User: What surface does this binder cover? The target is the C-terminal domain of an Activator of Hsp90 ATPase homologue 1/2-like protein from Pseudomonadota.

Target: MSSLLHSVKVRRLIKANRKRVFAAFSNAEALAQWFSPSVDIAIDVQVFEFVPKGQFRVRYTMPDGNQPIVGGVYEVIDEPNQIVFTWVWEAPDPHADIPTRVFVEFIDRGEETEVLLTHDKLPKEACERHIAGWESTFDRIVLYLSATEARP

Starting binder, 72 residues: SDEDRAILSALDNELQLAPALGDFAAFERLAAEYLERFPDVKGNIYVDSINYEIEHYEPRKARAESGPIYLP

The predicted pose of the binder on its target:
Amino acid sequence: MSSLLHSVKVRRLIKANRKRVFAAFSNAEALAQWFSPSVDIAIDVQVFEFVPKGQFRVRYTMPDGNQPIVGGVYEVIDEPNQIVFTWVWEAPDPHADIPTRVFVEFIDRGEETEVLLTHDKLPKEACERHIAGWESTFDRIVLYLSATEARP
Amino acid sequence: SDEDRAILSALDNELQLAPALGDFAAFERLAAEYLERFPDVKGNIYVDSINYEIEHYEPRKARAESGPIYLP
């Protein structure tokens, strides 16, 4: 039974210090700018309580008009080192109501940050979807932080 | 060397930005330059990052050309 659950990892070396990278995850307005795998997917951050035991809920609007919803609970907020949260799709998503967990580690590399994302408790058949989604989403944060580098 | 690290840092940045902007031709040119100039370099955070990007490039290109958009 439990041997059907898997873990996937995605990593990126980001050209920003940990304070800037962590802030991109800890701010609803920032998430609304980058937290999807494509610019063609609209992001609606409906609930965002960025505290331990706080809830979040995000509705996406896909190009075909579908609006999948994901939500979860923040289990750990260890600024600027780590965020841990549950990640549960709502019905009718093909993987709805499966309680998964995401670990985001921010490793200090001086003026850069190594971001390591581990997505745990995934069914085997969901692993490729979530790797692809996180990789594309990480392209979005790279562009977002590159565009905001020169802000006064 | 400091000069090599600066070059590798710039290559890593461009190699990340190019596919994020859909410019796969630029990625391929830059990756070829990297492989020619820095064969067998190890233990450098930029080298590790570039090698990761090269290793994962083909699935990203294939998805961008005709694949579905996946939510994580």

Model: Its first and third helices cover the target's strand around Leu13 and helix around Glu135 and Asp139, while its tail reaches the target's Pro37 and Trp89. All structures and binding changes here are computed, with no measurement to confirm them.

User: Binder Ala32, in the second helix, has no lasting target contact. Does A32R do anything to binding at all?

Model: Yes, it is predicted to weaken it greatly. No reliable bound arrangement emerges, which the contacts don't explain.

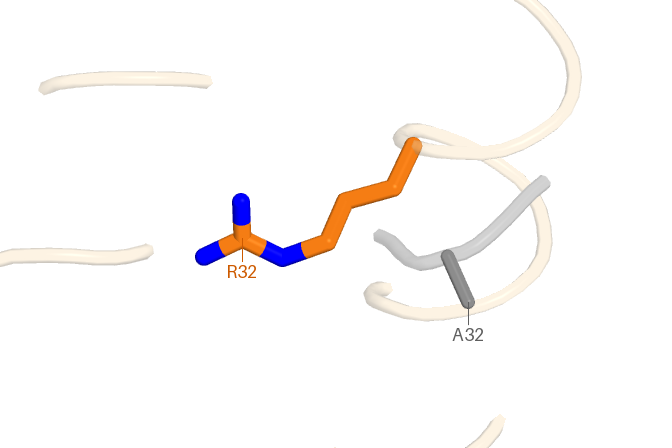
A32R overlaid on the earlier pose, with no target residue near enough to draw; close-ups show old side chains gray, new ones orange and target residues blue. Dashes in these pictures mark polar contacts in a single prediction; the discussion ignores those that don't recur across predictions.

User: Binder His56, in the third helix, grazes the target's Glu135. How does H56R change binding?

Model: It boosts predicted binding and is carried forward. Arginine lies against Glu135 and forms a salt bridge, probably helped by its length and positive charge.

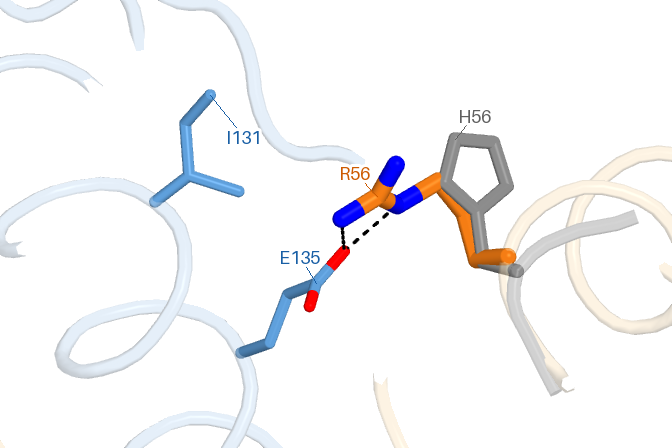
H56R with the target's Ile131 and Glu135.

User: In the first helix, binder Asn13 touches the target's Lys15, and Gln16 touches its Arg12 and hydrogen-bonds to its Leu13 backbone. What follows from N13E and Q16D, plus R56K at the new bridge?

Model: Predicted binding becomes much weaker, with no dependable pose. Shorter side chains at 16 and 56 may miss their partners, but no mutation is isolated.

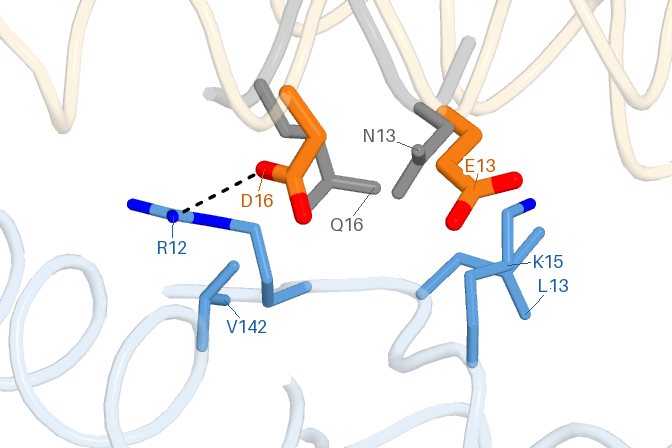
Q16D and N13E with the target's Arg12, Leu13, Lys15 and Val142.

User: True or false: N13Y alone, beside the target's Lys15, would outperform the best design so far.

Model: False, they are predicted to roughly tie. Tyrosine also rests on Lys15, apparently adding little.

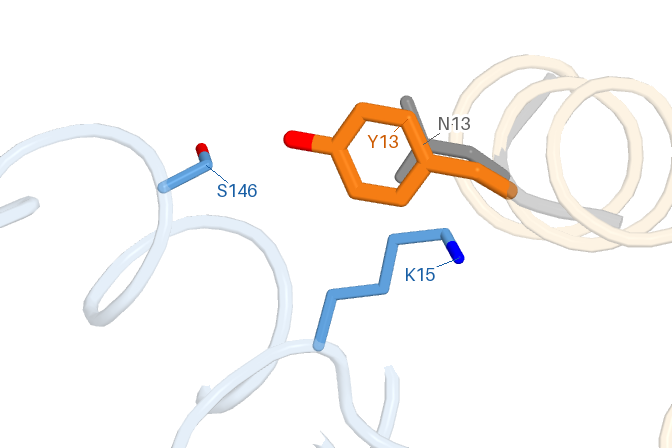
N13Y with the target's Lys15 and Ser146.

User: Binder Tyr52 touches the target's Arg11 and hydrogen-bonds to its backbone. Rate Y52E with N13R, again beside the target's Lys15: helps, hurts or neutral?

Model: Neutral, as modelled. Glu52 forms a salt bridge with the target's Arg11, and Arg13 with its Glu149, but binder Arg56 loses its bridge. Gains and losses may cancel.

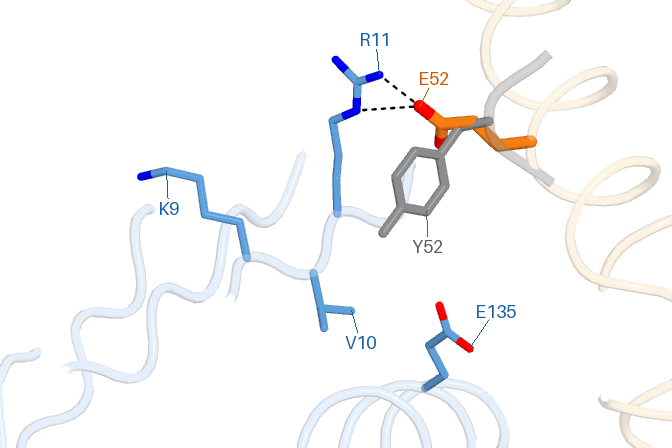
Y52E with the target's Lys9, Val10, Arg11 and Glu135.

User: Binder Arg29, in the second helix, makes no persistent target contact. Is the R29K variant predicted to bind more strongly?

Model: No, it appears comparable. Lysine keeps the charge and likewise stays off the target.

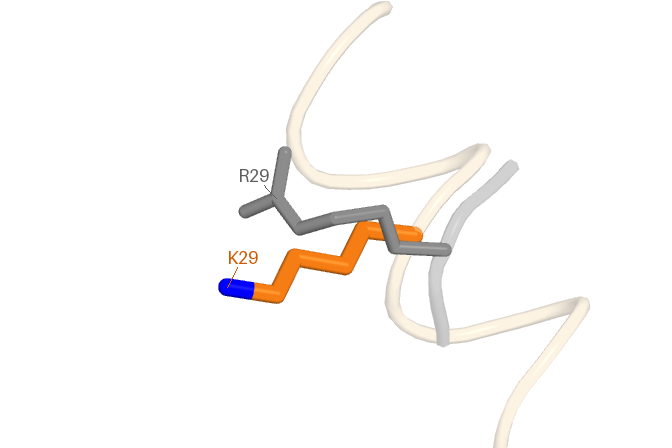
R29K, with no target residue near enough to draw.

User: Binder Glu36, on that helix, also lacks a regular partner. Does E36K do anything?

Model: Not really, it is predicted to be neutral. Lysine finds no partner either, so the charge reversal probably goes unfelt.

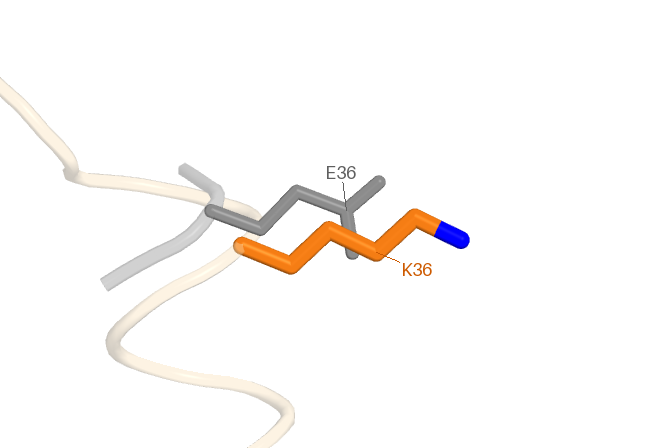
E36K, with the target too distant to show.

User: Binder Asn13 touches the target's Lys15, Pro19 grazes its Asp139, and Leu21 rests on its Leu143. How do N13Y, P19F and L21A change binding?

Model: They boost predicted binding, and all three are kept. Tyr13 hydrogen-bonds to the target's Glu149, Phe19 lies against its Asp139, and Ala21 scarcely reaches its Leu143. Binder Tyr52 and Arg60 gain bonds to the target's Glu135. Replacing proline may steady the helix, and N13Y alone was neutral, but the credit can't be divided.

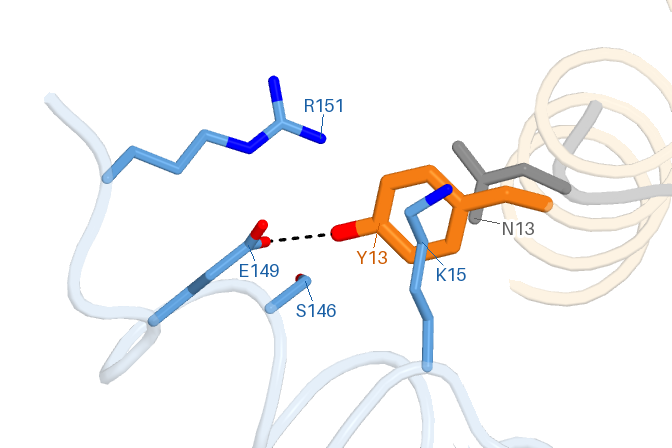
N13Y with the target's Lys15, Ser146, Glu149 and Arg151.

User: Binder Ala10 and Asp12 skim the target's Lys15 and Leu13 respectively, while Ala20 sits against its Asp139 and Leu143. What consequence do A10S, D12E and A20M have?

Model: Modelled binding becomes far weaker. Glu12 gains a salt bridge to the target's Arg109, but Ser10 has no partner, Met20 shifts to the target's Val142, and binder Arg60 loses its bonds to the target's Glu135. Methionine may be too bulky for alanine's spot.

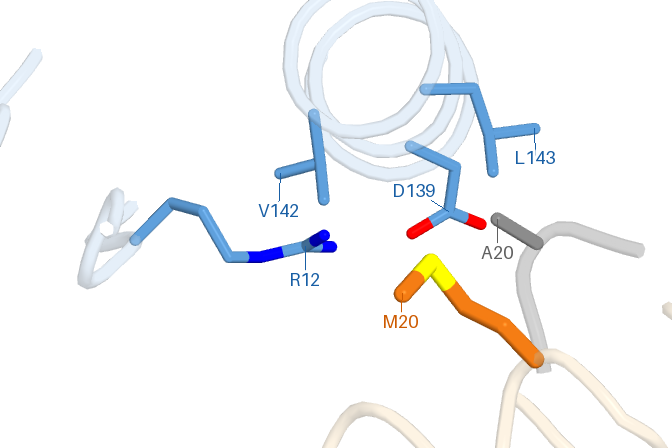
A20M with the target's Arg12, Asp139, Val142 and Leu143.

User: Binder Leu17 brushes the target's Val142, Leu143 and Ser146. True or false: L17Y would outperform the best design so far.

Model: False, the prediction is about a tie. The ring settles against Leu143 and Ser146, while binder Tyr13 trades its hydrogen bond from the target's Glu149 to Ser146. The extra contact seems to buy little.

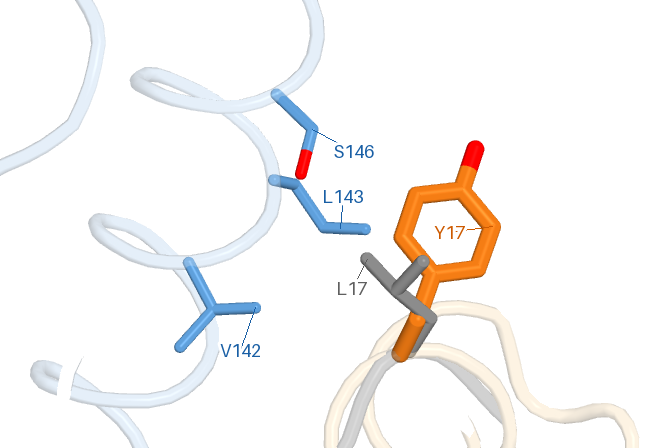
L17Y with the target's Val142, Leu143 and Ser146.

User: Binder Phe19 rests on the target's Asp139, and Arg60 forms salt bridges with its Glu135 and Asp139. How do you rate F19I with R60I?

Model: The pair hurts badly in the prediction. Ile19 hardly reaches Asp139, and Ile60 has no lasting contact. Both positions lose their hold on the target's helix, which probably explains the drop.

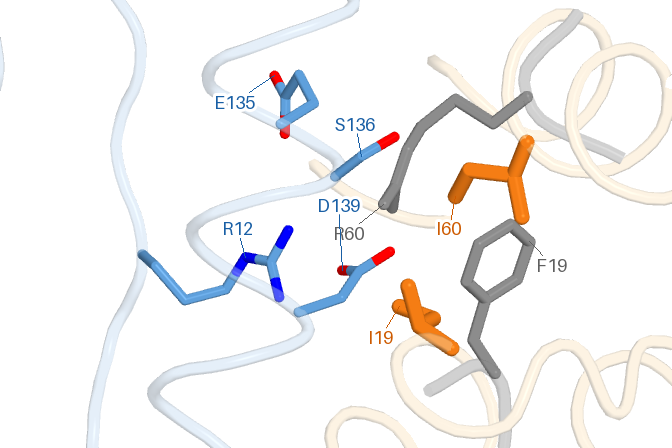
R60I and F19I with the target's Arg12, Glu135, Ser136 and Asp139.

User: Binder Gln16 hydrogen-bonds to the target's Arg12 and Leu13 backbone, Leu17 brushes its Leu143, and Phe19 touches its Asp139. Is the variant with Q16M, L17F and F19W predicted to bind more strongly?

Model: No, it appears to bind far more weakly. Trp19 hydrogen-bonds to Asp139, but Phe17 only skims the target's Ser146, and Met16 retains just a contact with its Val142. Losing glutamine's hydrogen bonds is a plausible cause, though not isolated.

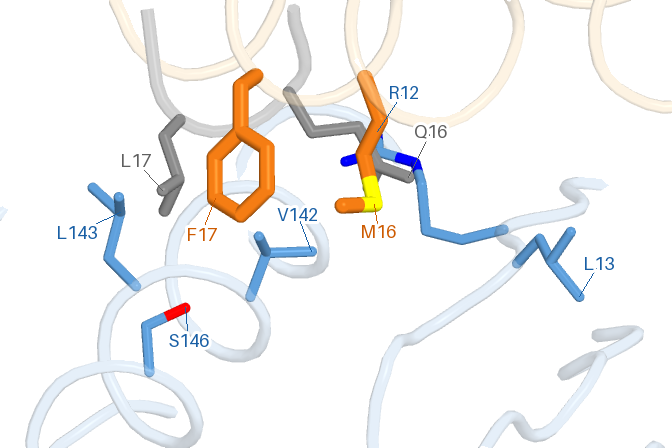
Q16M and L17F with the target's Arg12, Leu13, Val142, Leu143 and Ser146.

User: Binder Leu71 nestles among the target's Pro37, Tyr60, Met62, Pro68 and Trp89, its backbone bonded to the target's Arg129. Does L71F do anything, alongside F19V at the target's Asp139?

Model: Yes, together they weaken predicted binding. Phe71 stays in the pocket and adds the target's Ile41 but loses the backbone bond, while Val19 scarcely reaches Asp139. Either loss could be responsible.

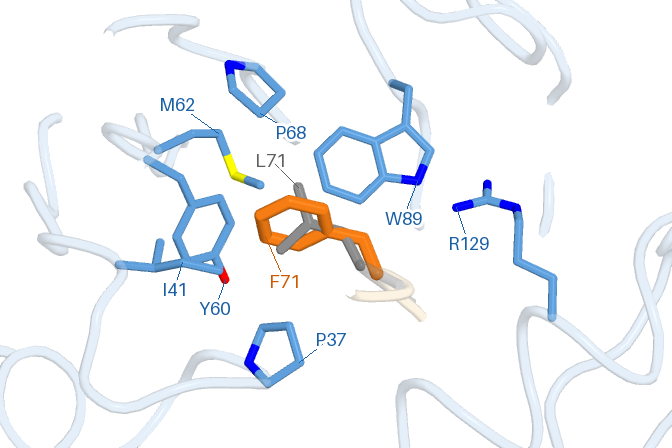
L71F with the target's Pro37, Ile41, Tyr60, Met62, Pro68, Trp89 and Arg129.

User: Binder Tyr52 hydrogen-bonds to the target's Glu135, and the binder's own Pro68 has no steady partner. How do Y52H and P68E change binding?

Model: They boost computed binding, and both stay. His52 only grazes Glu135 and Glu68 has no partner, but binder Ile69 gains the target's Met62 and Pro63. Removing proline may let the tail settle differently, though neither mutation appears alone.

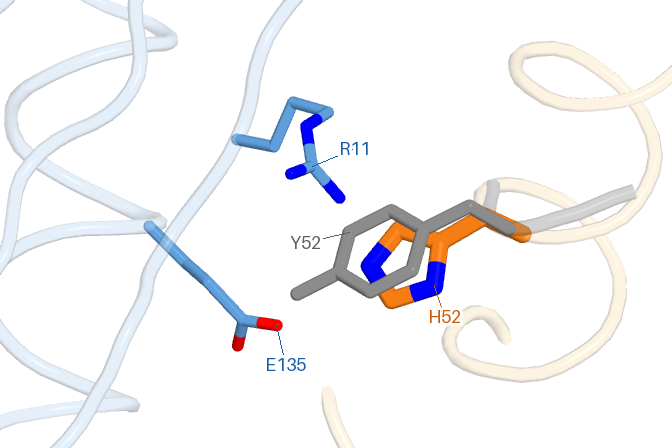
Y52H with the target's Arg11 and Glu135.

User: Binder Ile69 now touches the target's Pro37, Ser38, Ile41, Met62 and Pro63. What consequence does I69K have?

Model: Essentially none is predicted. Lysine lies along the target's Ser38, Asp40 and Ile41, and binder Leu71 gains pocket contacts, perhaps compensating.

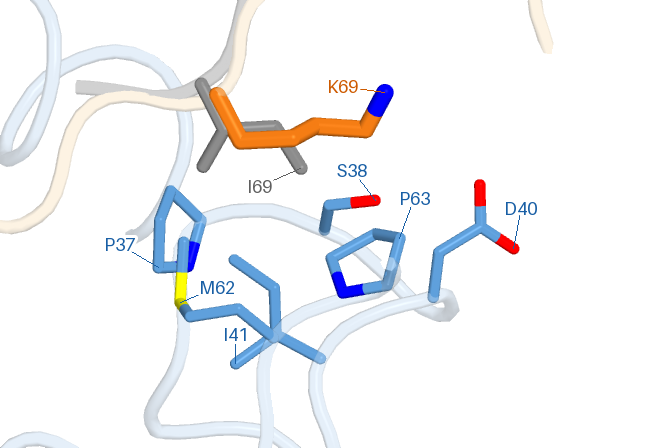
I69K with the target's Pro37, Ser38, Asp40, Ile41, Met62 and Pro63.

User: Binder Tyr13 contacts the target's Lys15 and Glu149, Arg60 bridges its Glu135 and Asp139 near its Arg12, and Tyr70 rests on its Arg129 and Ala132. True or false: Y13H, R60Y and Y70R together would outperform the best design so far.

Model: True by prediction, and all are kept. His13 still touches Lys15, Tyr60 lies on Ala132 and Glu135, and Arg70 keeps tyrosine's contacts while adding a salt bridge to the target's Glu128. Binder His52 also hydrogen-bonds to Glu135. Position 60 can apparently give up its charge when a ring maintains contact, though individual contributions are unresolved.

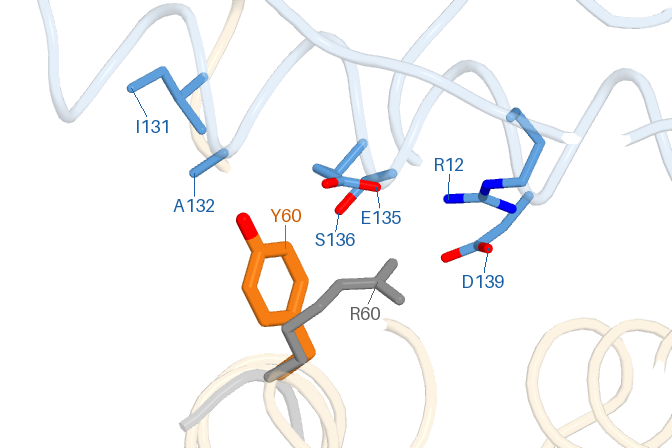
R60Y with the target's Arg12, Ile131, Ala132, Glu135, Ser136 and Asp139.

User: Binder Ala20 sits against the target's Asp139 and Leu143, binder Tyr60 against its Ala132 and Glu135, and binder Leu71 in the pocket by its Trp89. Do A20Y, Y60T and L71V help or hurt?

Model: They are predicted to hurt severely, leaving no trustworthy pose. Crowding at 20 and shorter reach at 60 and 71 are all possible causes.

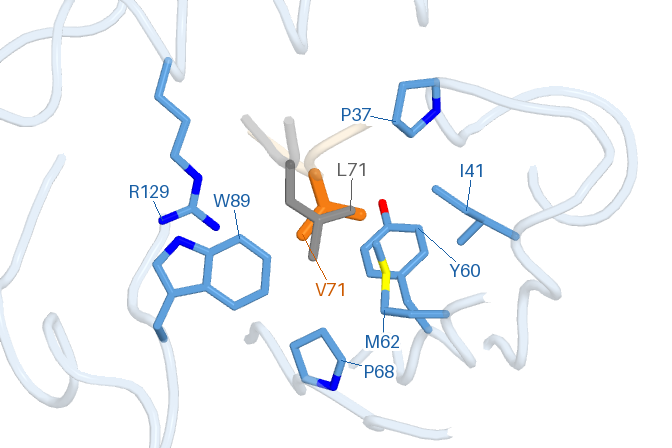
L71V with the target's Pro37, Ile41, Tyr60, Met62, Pro68, Trp89 and Arg129.

User: Which design comes out best?

Model: The one carrying N13H, P19F, L21A, Y52H, H56R, R60Y, P68E and Y70R. It has a confidently modelled interface and is predicted to bind far better than the start.

Final binder: SDEDRAILSALDHELQLAFAAGDFAAFERLAAEYLERFPDVKGNIYVDSINHEIERYEPYKARAESGEIRLP

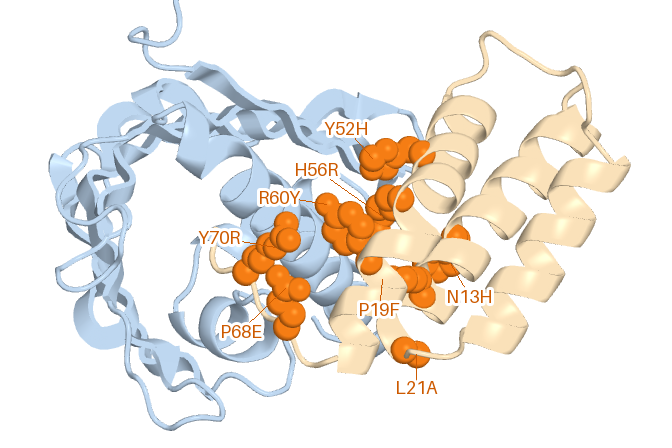
The final complex, with the target pale blue, the binder pale orange and side chains changed from the start as orange spheres.

User: So what does this target want from a binder?

Model: Along the target's acidic helix, the predictions favor arginine at binder position 56, which ends up bridging Glu135 and Asp139. This is the only gain traced to a single mutation. They also favor phenylalanine at 19, small alanine at 20, and tyrosine or arginine at 60.

At the target's strand, they favor binder Gln16 for its hydrogen bonds. Binder Ile45, Tyr46 and Ser49 cover the target's Leu13 but are never varied. In the binder's tail, they favor Arg70 near the target's Glu128 and Leu71 in the hydrophobic pocket, beside the unvaried Pro72, whose backbone bonds to the target's Trp87 and Trp89.

Binder positions 13, 29, 36 and 69 look tolerant. The predictions argue against arginine at 32 and, on evidence from combined mutations only, against bulk at 20, short branched side chains at 19 and 60, and replacing Gln16 or Leu71.